# Shaping a minibinder for ATP synthase subunit delta

The target is subunit delta of ATP synthase from Bacillaceae, part of the enzyme that makes ATP. Its site is mostly helical, with hydrophobic side chains bordered by polar groups and loops.

Target sequence: MSKANVAKRYAEALFQIGKEKETLDHLEPELLTVKEVFESNDAFLKYLQHPQVELEKKKQLLRTAFDGFSSDVLNTLSLLVDRHNQAIVPEVIEHFITLKNELQKVAVATVYTVRELTEEEQVSLKKVFVQRLEVKEVKINQVIDSTVLGGVRIKIGNTVYDGTLKGKLDRLERQIVTAN

Starting binder, 69 residues: MKFEEFLEERNFDIEEKFEEFVEALENGEDFDEDFIERFLRFARFAVAEVRYKNFGDDSEEFIERLLKR

The two are predicted to dock like this:
Amino acid sequence: MSKANVAKRYAEALFQIGKEKETLDHLEPELLTVKEVFESNDAFLKYLQHPQVELEKKKQLLRTAFDGFSSDVLNTLSLLVDRHNQAIVPEVIEHFITLKNELQKVAVATVYTVRELTEEEQVSLKKVFVQRLEVKEVKINQVIDSTVLGGVRIKIGNTVYDGTLKGKLDRLERQIVTAN
Amino acid sequence: MKFEEFLEERNFDIEEKFEEFVEALENGEDFDEDFIERFLRFARFAVAEVRYKNFGDDSEEFIERLLKR
Repeated sequence: MSKANVAKRYAEALFQIGKEKETLDHLEPELLTVKEVFESNDAFLKYLQHPQVELEKKKQLLRTAFDGFSSDVLNTLSLLVDRHNQAIVPEVIEHFITLKNELQKVAVATVYTVRELTEEEQVSLKKVFVQRLEVKEVKINQVIDSTVLGGVRIKIGNTVYDGTLKGKLDRLERQIVTAN
Repeated sequence: MKFEEFLEERNFDIEEKFEEFVEALENGEDFDEDFIERFLRFARFAVAEVRYKNFGDDSEEFIERLLKR
């Protein structure tokens, strides 16, 4: 079984537990914290993979660093370490968030631009894509990218929208008008 | 007191400490109880920094709770 398929299995199991306990909204911020810690601190993974660190010490790290987190989160992390799968922790969490967003009809728009969007710009973007994608909510993930000179790139799932925000909206308006 | 100010007062740089621990892990040093205890403390601060950035808890009460654990 590929590592991607293993990650999906762990994510599905944790997701099902969260659905049954009605804890999905509680688990998400904890899981996002875990994901970012693993992605921004190579020392965590190096410690967890280190052959000279006893298994109990690896589990002690999880309990200490994530003290107060849900037992379902801690147990999932502990099981991944038991199975030598600590490297896929970010993928497990990413898939969990995908499952939760699908259930709750939430789309995530990753916006690449040279500057942060104003709150007004974010509200306008959310309104356009909520209607276009027929979802309940659009969450914006901003990425400052100096290579996007004078414009914006918006990625939602596998679809990419290039150009200025105004230009994209103008094209959509023209499409609606000409369809009559 | 802001979390960043708390770290600066104690001359504690999470990124510098991270690099220190990565080097020690790669060099195969003995992992005595002192090393483990220092690494666990670093790990708690690393998680706290992520929580602060994501949820904005930078009160003196938050920092003192972190120190007690």

All structures and binding effects described here are computed predictions rather than laboratory measurements.

The binder's first helix lies against target Ala43, Lys46 and Tyr47, while its second runs from target Tyr47, past Leu61, Thr64 and Val37, to Pro29. Every replacement is in the binder, and each variant is built from and compared with the running best, initially the starting design.

## Phe39Ser and Ala46Pro

Phe39Ser with Ala46Pro is predicted to weaken binding greatly. Binder Phe39 rests against target Ala43, Tyr47 and Leu61, while binder Ala46 only grazes the target. The variant cannot be placed reliably, but either replacement could be responsible: serine removes a large hydrophobic surface, and proline tends to break helices.

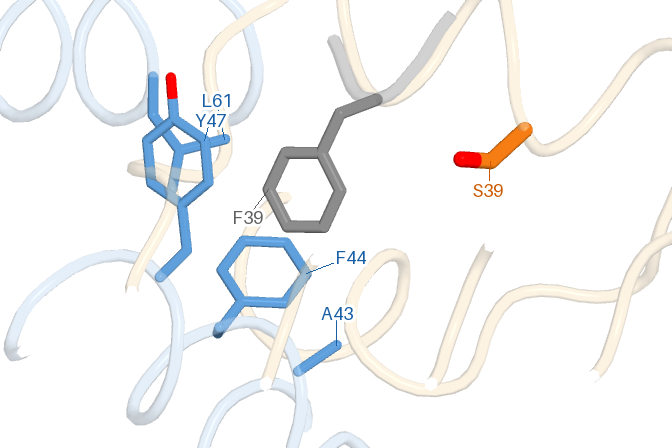
Phe39Ser on the earlier pose near target Ala43, Phe44, Tyr47 and Leu61, with the old side chain gray, the new one orange and target residues blue. The close-ups each come from a single predicted structure, whose polar contacts are dashed; the discussion ignores those that don't recur across predictions.

## Phe42Leu and Arg44Val

With Phe42Leu and Arg44Val, predicted affinity is essentially unchanged, so the starting design stays. Binder position 42 gives up only faint contacts with target Asn41 and Ala43. Valine at 44 meets target Thr64 as arginine does, suggesting that this contact needs no positive charge.

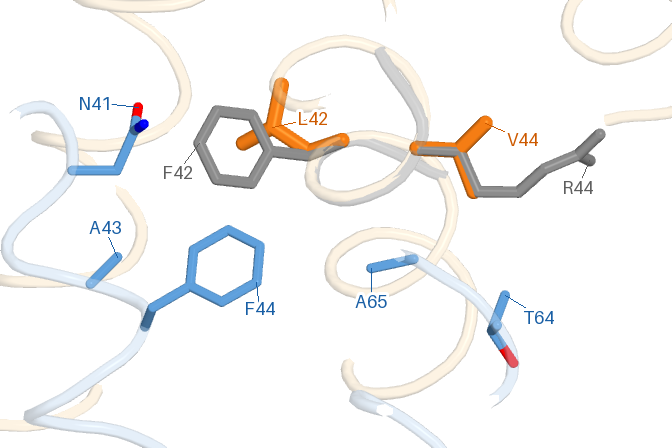
Arg44Val and Phe42Leu near target Asn41, Ala43, Thr64 and Ala65.

## Glu26Ile and Arg51Pro

Combining Glu26Ile and Arg51Pro is expected to reduce affinity sharply. Binder Glu26 forms a salt bridge with target Lys46, which isoleucine cannot do. Binder Arg51 only brushes target Thr33 and Phe69, but proline there could distort the second helix. No dependable bound structure emerges to separate these explanations.

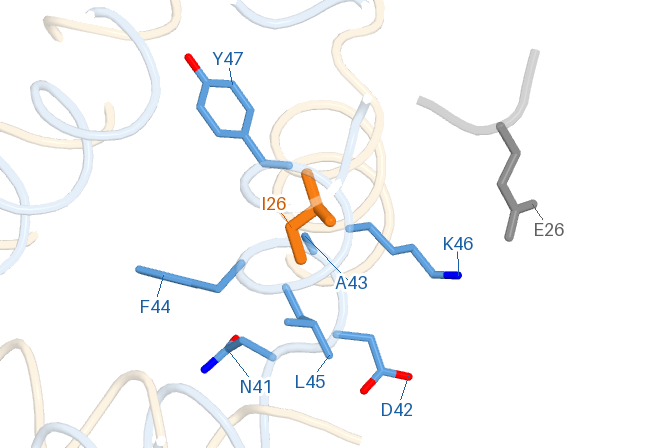
Glu26Ile on the earlier pose near target Ala43, Lys46 and Tyr47.

## Glu49Tyr and Arg51Leu

Glu49Tyr plus Arg51Leu is predicted to stabilize the complex and becomes the running best. Binder Leu51 settles against target Thr33, where arginine makes only glancing contact. Leucine favors helices and plausibly suits the threonine's methyl group. Position 49 has no lasting target contact before or after, though an indirect contribution is possible.

Elsewhere, binder Lys53 gains a salt bridge with target Glu36, and binder Phe62, in the third helix, reaches target Gly68 and Phe69.

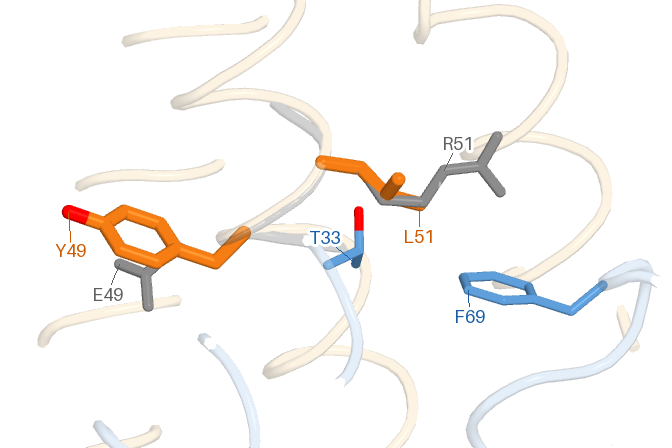
Arg51Leu and Glu49Tyr with target Thr33 and Phe69.

## Val22Ile and Phe42Trp

Predicted affinity increases with Val22Ile and Phe42Trp, and both are carried forward in the new running best. Binder Ile22 keeps valine's partners, target Ala43 and Lys46, and its extra carbon may fill that space more snugly. Position 42 makes no persistent target contact with either ring, and binder Leu25 loses target Lys46. The contacts do not clearly explain the gain.

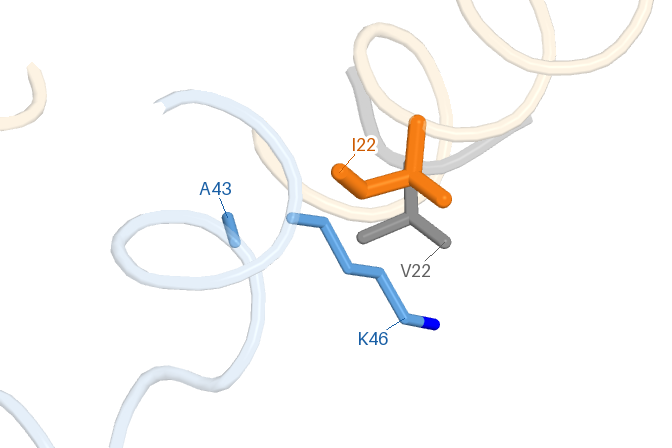
Val22Ile beside target Ala43 and Lys46.

## Phe18Tyr and Phe62Tyr

Phe18Tyr and Phe62Tyr leave predicted affinity about level, and neither is kept. Binder Tyr18 retains target Asn41 and Ala43, loses Phe44, and hydrogen-bonds to the backbone of Asp42 and Ala43. Binder Tyr62 stays against target Phe69 and bonds to the Asp67 backbone. These bonds may merely offset lost packing and the cost of taking hydroxyl groups out of water.

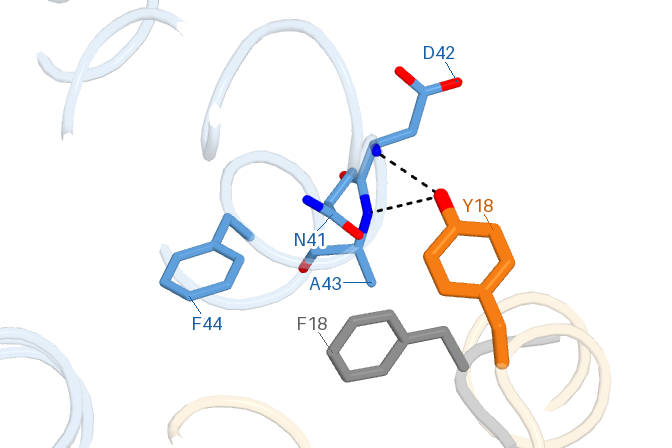
Phe18Tyr among target Asn41, Asp42, Ala43 and Phe44.

## Glu26Arg and Phe31Tyr

The variant carrying Glu26Arg and Phe31Tyr is inferior by the computed score. In the running best, binder Glu26 only skims target Lys46, and binder Phe31 skims target Gln52 and Val53. Both new side chains just graze Gln52. Reversing the charge near a lysine may be unfavorable, but such light contacts leave the cause uncertain.

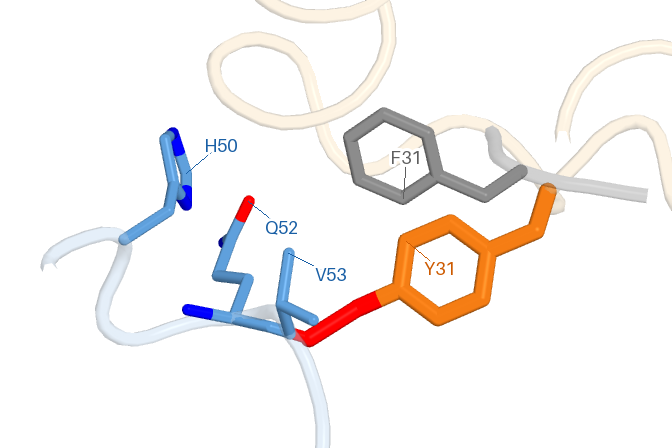
Phe31Tyr near target His50, Gln52 and Val53.

## Glu19Arg and Phe39Met

Glu19Arg together with Phe39Met is predicted to destabilize the complex. Binder position 19 goes from no stable contact to brushing target Ala43. Binder Met39 holds target Tyr47 but loses Ala43 and Leu61, suggesting that a flexible chain cannot span this patch as the flat ring does. Binder Leu25 also loses its backbone hydrogen bond to target His50.

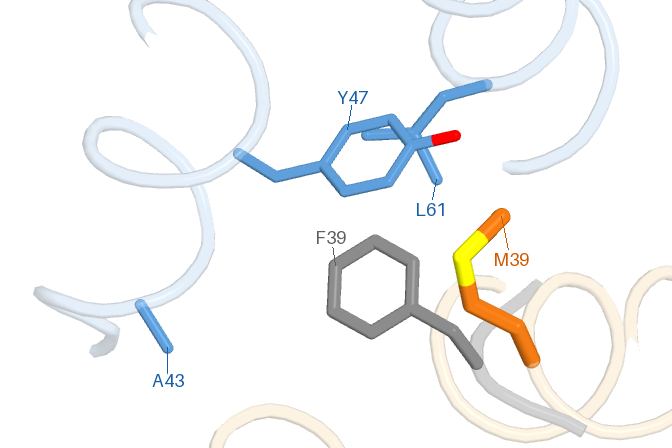
Phe39Met with target Ala43, Tyr47 and Leu61.

## Leu40Ile and Leu66Ala

Predicted affinity decreases steeply with Leu40Ile and Leu66Ala. Binder Ile40 keeps leucine's partners, target Gln60, Leu61 and Thr64, although branching near the backbone suits a helix less well. Binder Ala66 no longer reaches target Asp67, and binder Val47 loses target Phe69. Shortening position 66 may loosen support from the third helix, but the two effects cannot be separated.

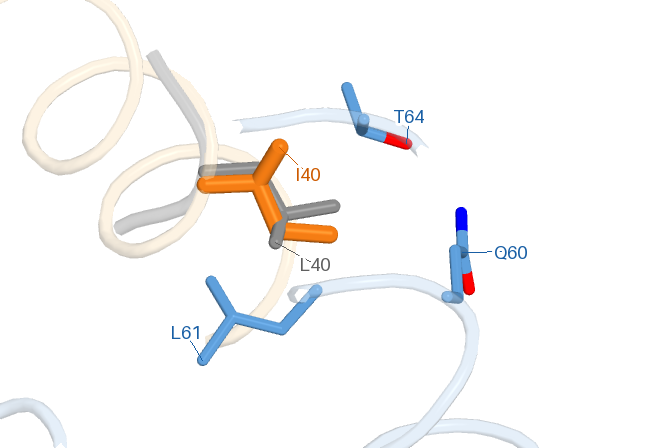
Leu40Ile against target Gln60, Leu61 and Thr64.

## Phe18Ser and Phe62Tyr

Pairing Phe18Ser with Phe62Tyr has little effect on predicted binding, and the running best stands. Binder Ser18 keeps only a light touch on target Ala43, surrendering Asn41 and Phe44. Binder Tyr62 preserves contact with target Gly68 and Phe69 and again bonds to the Asp67 backbone. The ring at 18 appears dispensable here, perhaps because binder Trp42 now reaches target Asn41.

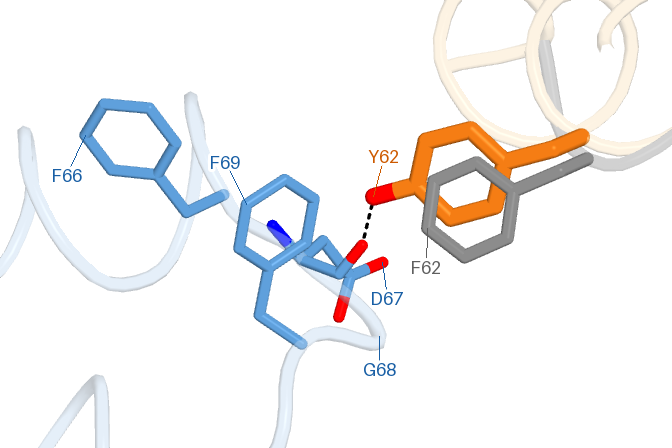
Phe62Tyr beside target Phe66, Asp67, Gly68 and Phe69.

## Ile22Trp and Arg44His

Ile22Trp and Arg44His are expected to reduce affinity substantially. Binder Trp22 retains target Lys46 but loses Ala43, and the backbone bond from binder Leu25 to target His50 disappears, as though the bulky ring displaces the first helix. Binder His44 trades packing against target Thr64 for a hydrogen bond to its backbone, which may also be a poor exchange.

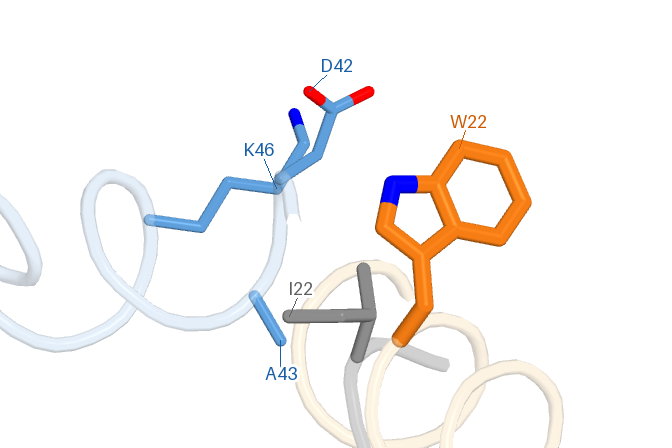
Ile22Trp near target Asp42, Ala43 and Lys46.

## Ile22Gln and Phe62Thr

A large predicted loss of affinity follows Ile22Gln with Phe62Thr. Binder Gln22 keeps target Lys46 but not Ala43. Binder Thr62 leaves target Gly68 and Phe69 and only grazes Asp67. Since tyrosine is tolerated at 62, losing the aromatic ring is a plausible cause, though the glutamine may share responsibility.

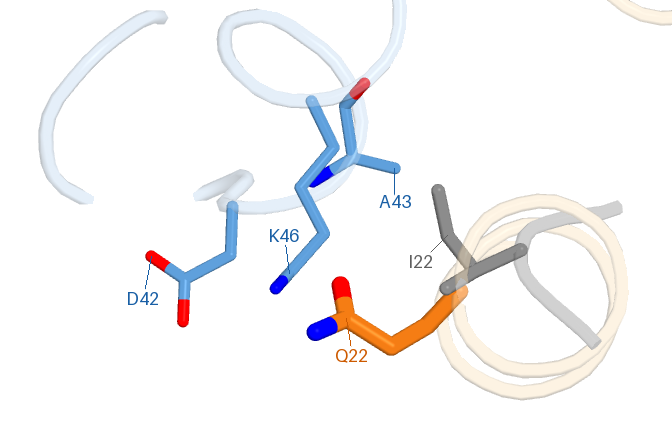
Ile22Gln with target Asp42, Ala43 and Lys46.

## Phe18Met and Ile22Ser

Phe18Met with Ile22Ser is predicted to bind about as well as the running best and is not adopted. Binder Met18 keeps target Asn41 and Ala43 but loses Phe44. Binder Ser22 exchanges packing for hydrogen bonds with target Asp42 and Lys46, while binder Leu25 gains target Ala43 and Lys46. Position 22 therefore need not be hydrophobic, and size may matter more.

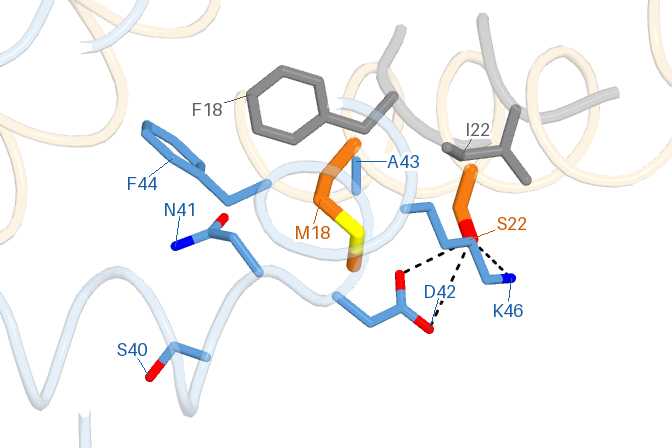
Phe18Met and Ile22Ser near target Asn41, Asp42, Ala43, Phe44 and Lys46.

## Arg44Trp and Phe55Trp

Arg44Trp and Phe55Trp are predicted to destabilize the complex markedly. Binder Trp44 makes only faint contact with target Thr64 and Ala65, losing arginine's firmer hold on Thr64. Binder Trp55 still meets target Pro29, but binder Phe62 comes away from target Gly68 and Phe69. One or both large rings may disturb how the helices sit.

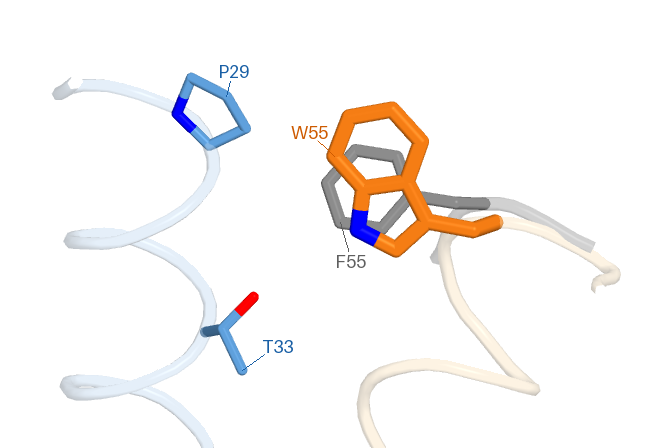
Phe55Trp with target Pro29 and Thr33.

## Ile36Glu and Arg44Asn

With Ile36Glu and Arg44Asn, predicted affinity decreases. Binder Glu36 keeps isoleucine's contact with target Lys57 and adds a salt bridge, though exposed charge pairs often yield little in water. Binder Asn44, like histidine, swaps packing on target Thr64 for a bond to its backbone. Binder Phe18 and Ile22 also lose contacts, so the new polar bonds may come with a poorer overall fit.

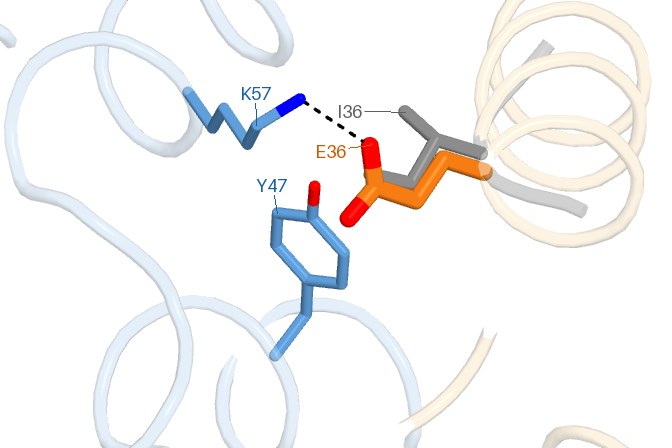
Ile36Glu near target Tyr47 and Lys57.

## Leu51Ile and Phe55Leu

Leu51Ile combined with Phe55Leu is predicted to weaken binding. Binder Ile51 keeps target Thr33 and adds Phe69, but binder Val47 loses that same ring. Binder Leu55 no longer holds target Pro29. Aromatic rings stack well against proline, so that loss may contribute.

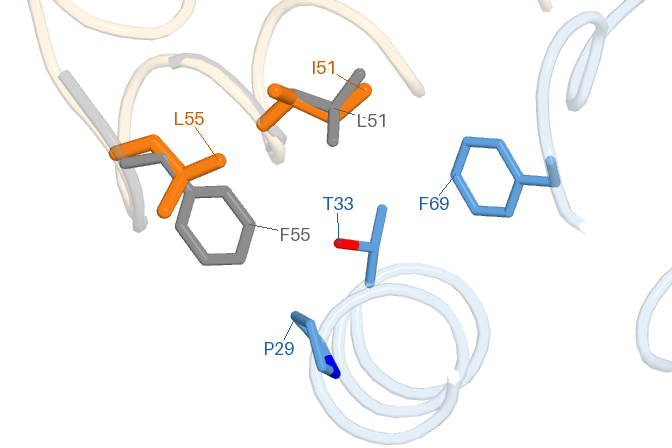
Leu51Ile and Phe55Leu with target Pro29, Thr33 and Phe69.

## Glu26Lys and Phe39His

Glu26Lys and Phe39His are expected to reduce affinity severely. Binder position 26 shifts from skimming target Lys46 to skimming Gln52. Binder His39 keeps none of phenylalanine's contacts with target Ala43, Tyr47 and Leu61, and binder Ile22 leaves target Ala43 and Lys46. A smaller, polar ring seems ill suited to this hydrophobic patch, although the charge reversal may add to the loss.

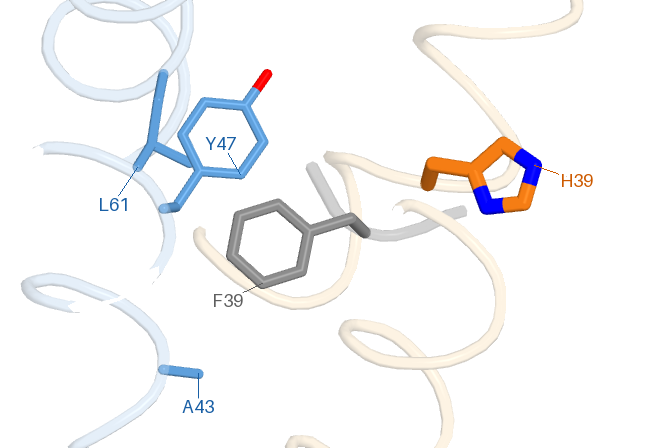
Phe39His near target Ala43, Tyr47 and Leu61.

## The resulting design

The overall best carries Val22Ile, Phe42Trp, Glu49Tyr and Arg51Leu. It is predicted to bind much more strongly than the starting design, with a confidently modelled interface.

Final binder sequence: MKFEEFLEERNFDIEEKFEEFIEALENGEDFDEDFIERFLRWARFAVAYVLYKNFGDDSEEFIERLLKR

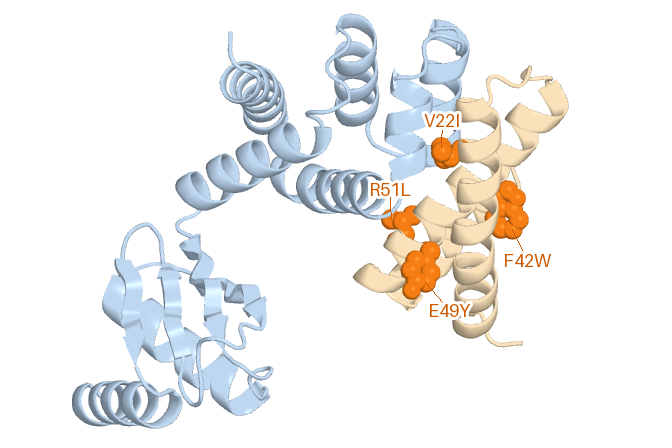
The final complex, with the target pale blue, the binder pale orange and side chains that differ from the start as orange spheres.

## What this target wants from a binder

The predictions favor a hydrophobic face along the binder's second helix, though paired replacements make single-position preferences tentative. Binder Phe39 spans target Ala43, Tyr47 and Leu61, and every variant replacing it fares worse. Binder Leu40 covers target Leu61 and Thr64, and binder Leu51 and Phe55 meet target Thr33 and Pro29. Binder Ala43, Val47 and Val50, never varied, complete this face. At position 44, arginine or valine packing against target Thr64 is favored over histidine, asparagine or tryptophan.

On the flanks, the predictions favor a compact side chain at binder position 22, phenylalanine or tyrosine at 62 beside target Phe69, and retaining Leu66. Position 18 is permissive. The best design also keeps binder Leu25's backbone bond to target His50 and has polar links from binder Lys53 and Asn54 to target Glu36, and from binder Arg69 to target Asp67.

The predictions argue against proline in the second helix, tryptophan at 22 or 55, and positive charge at 26. They give no reason to sacrifice close packing for an extra hydrogen bond or salt bridge.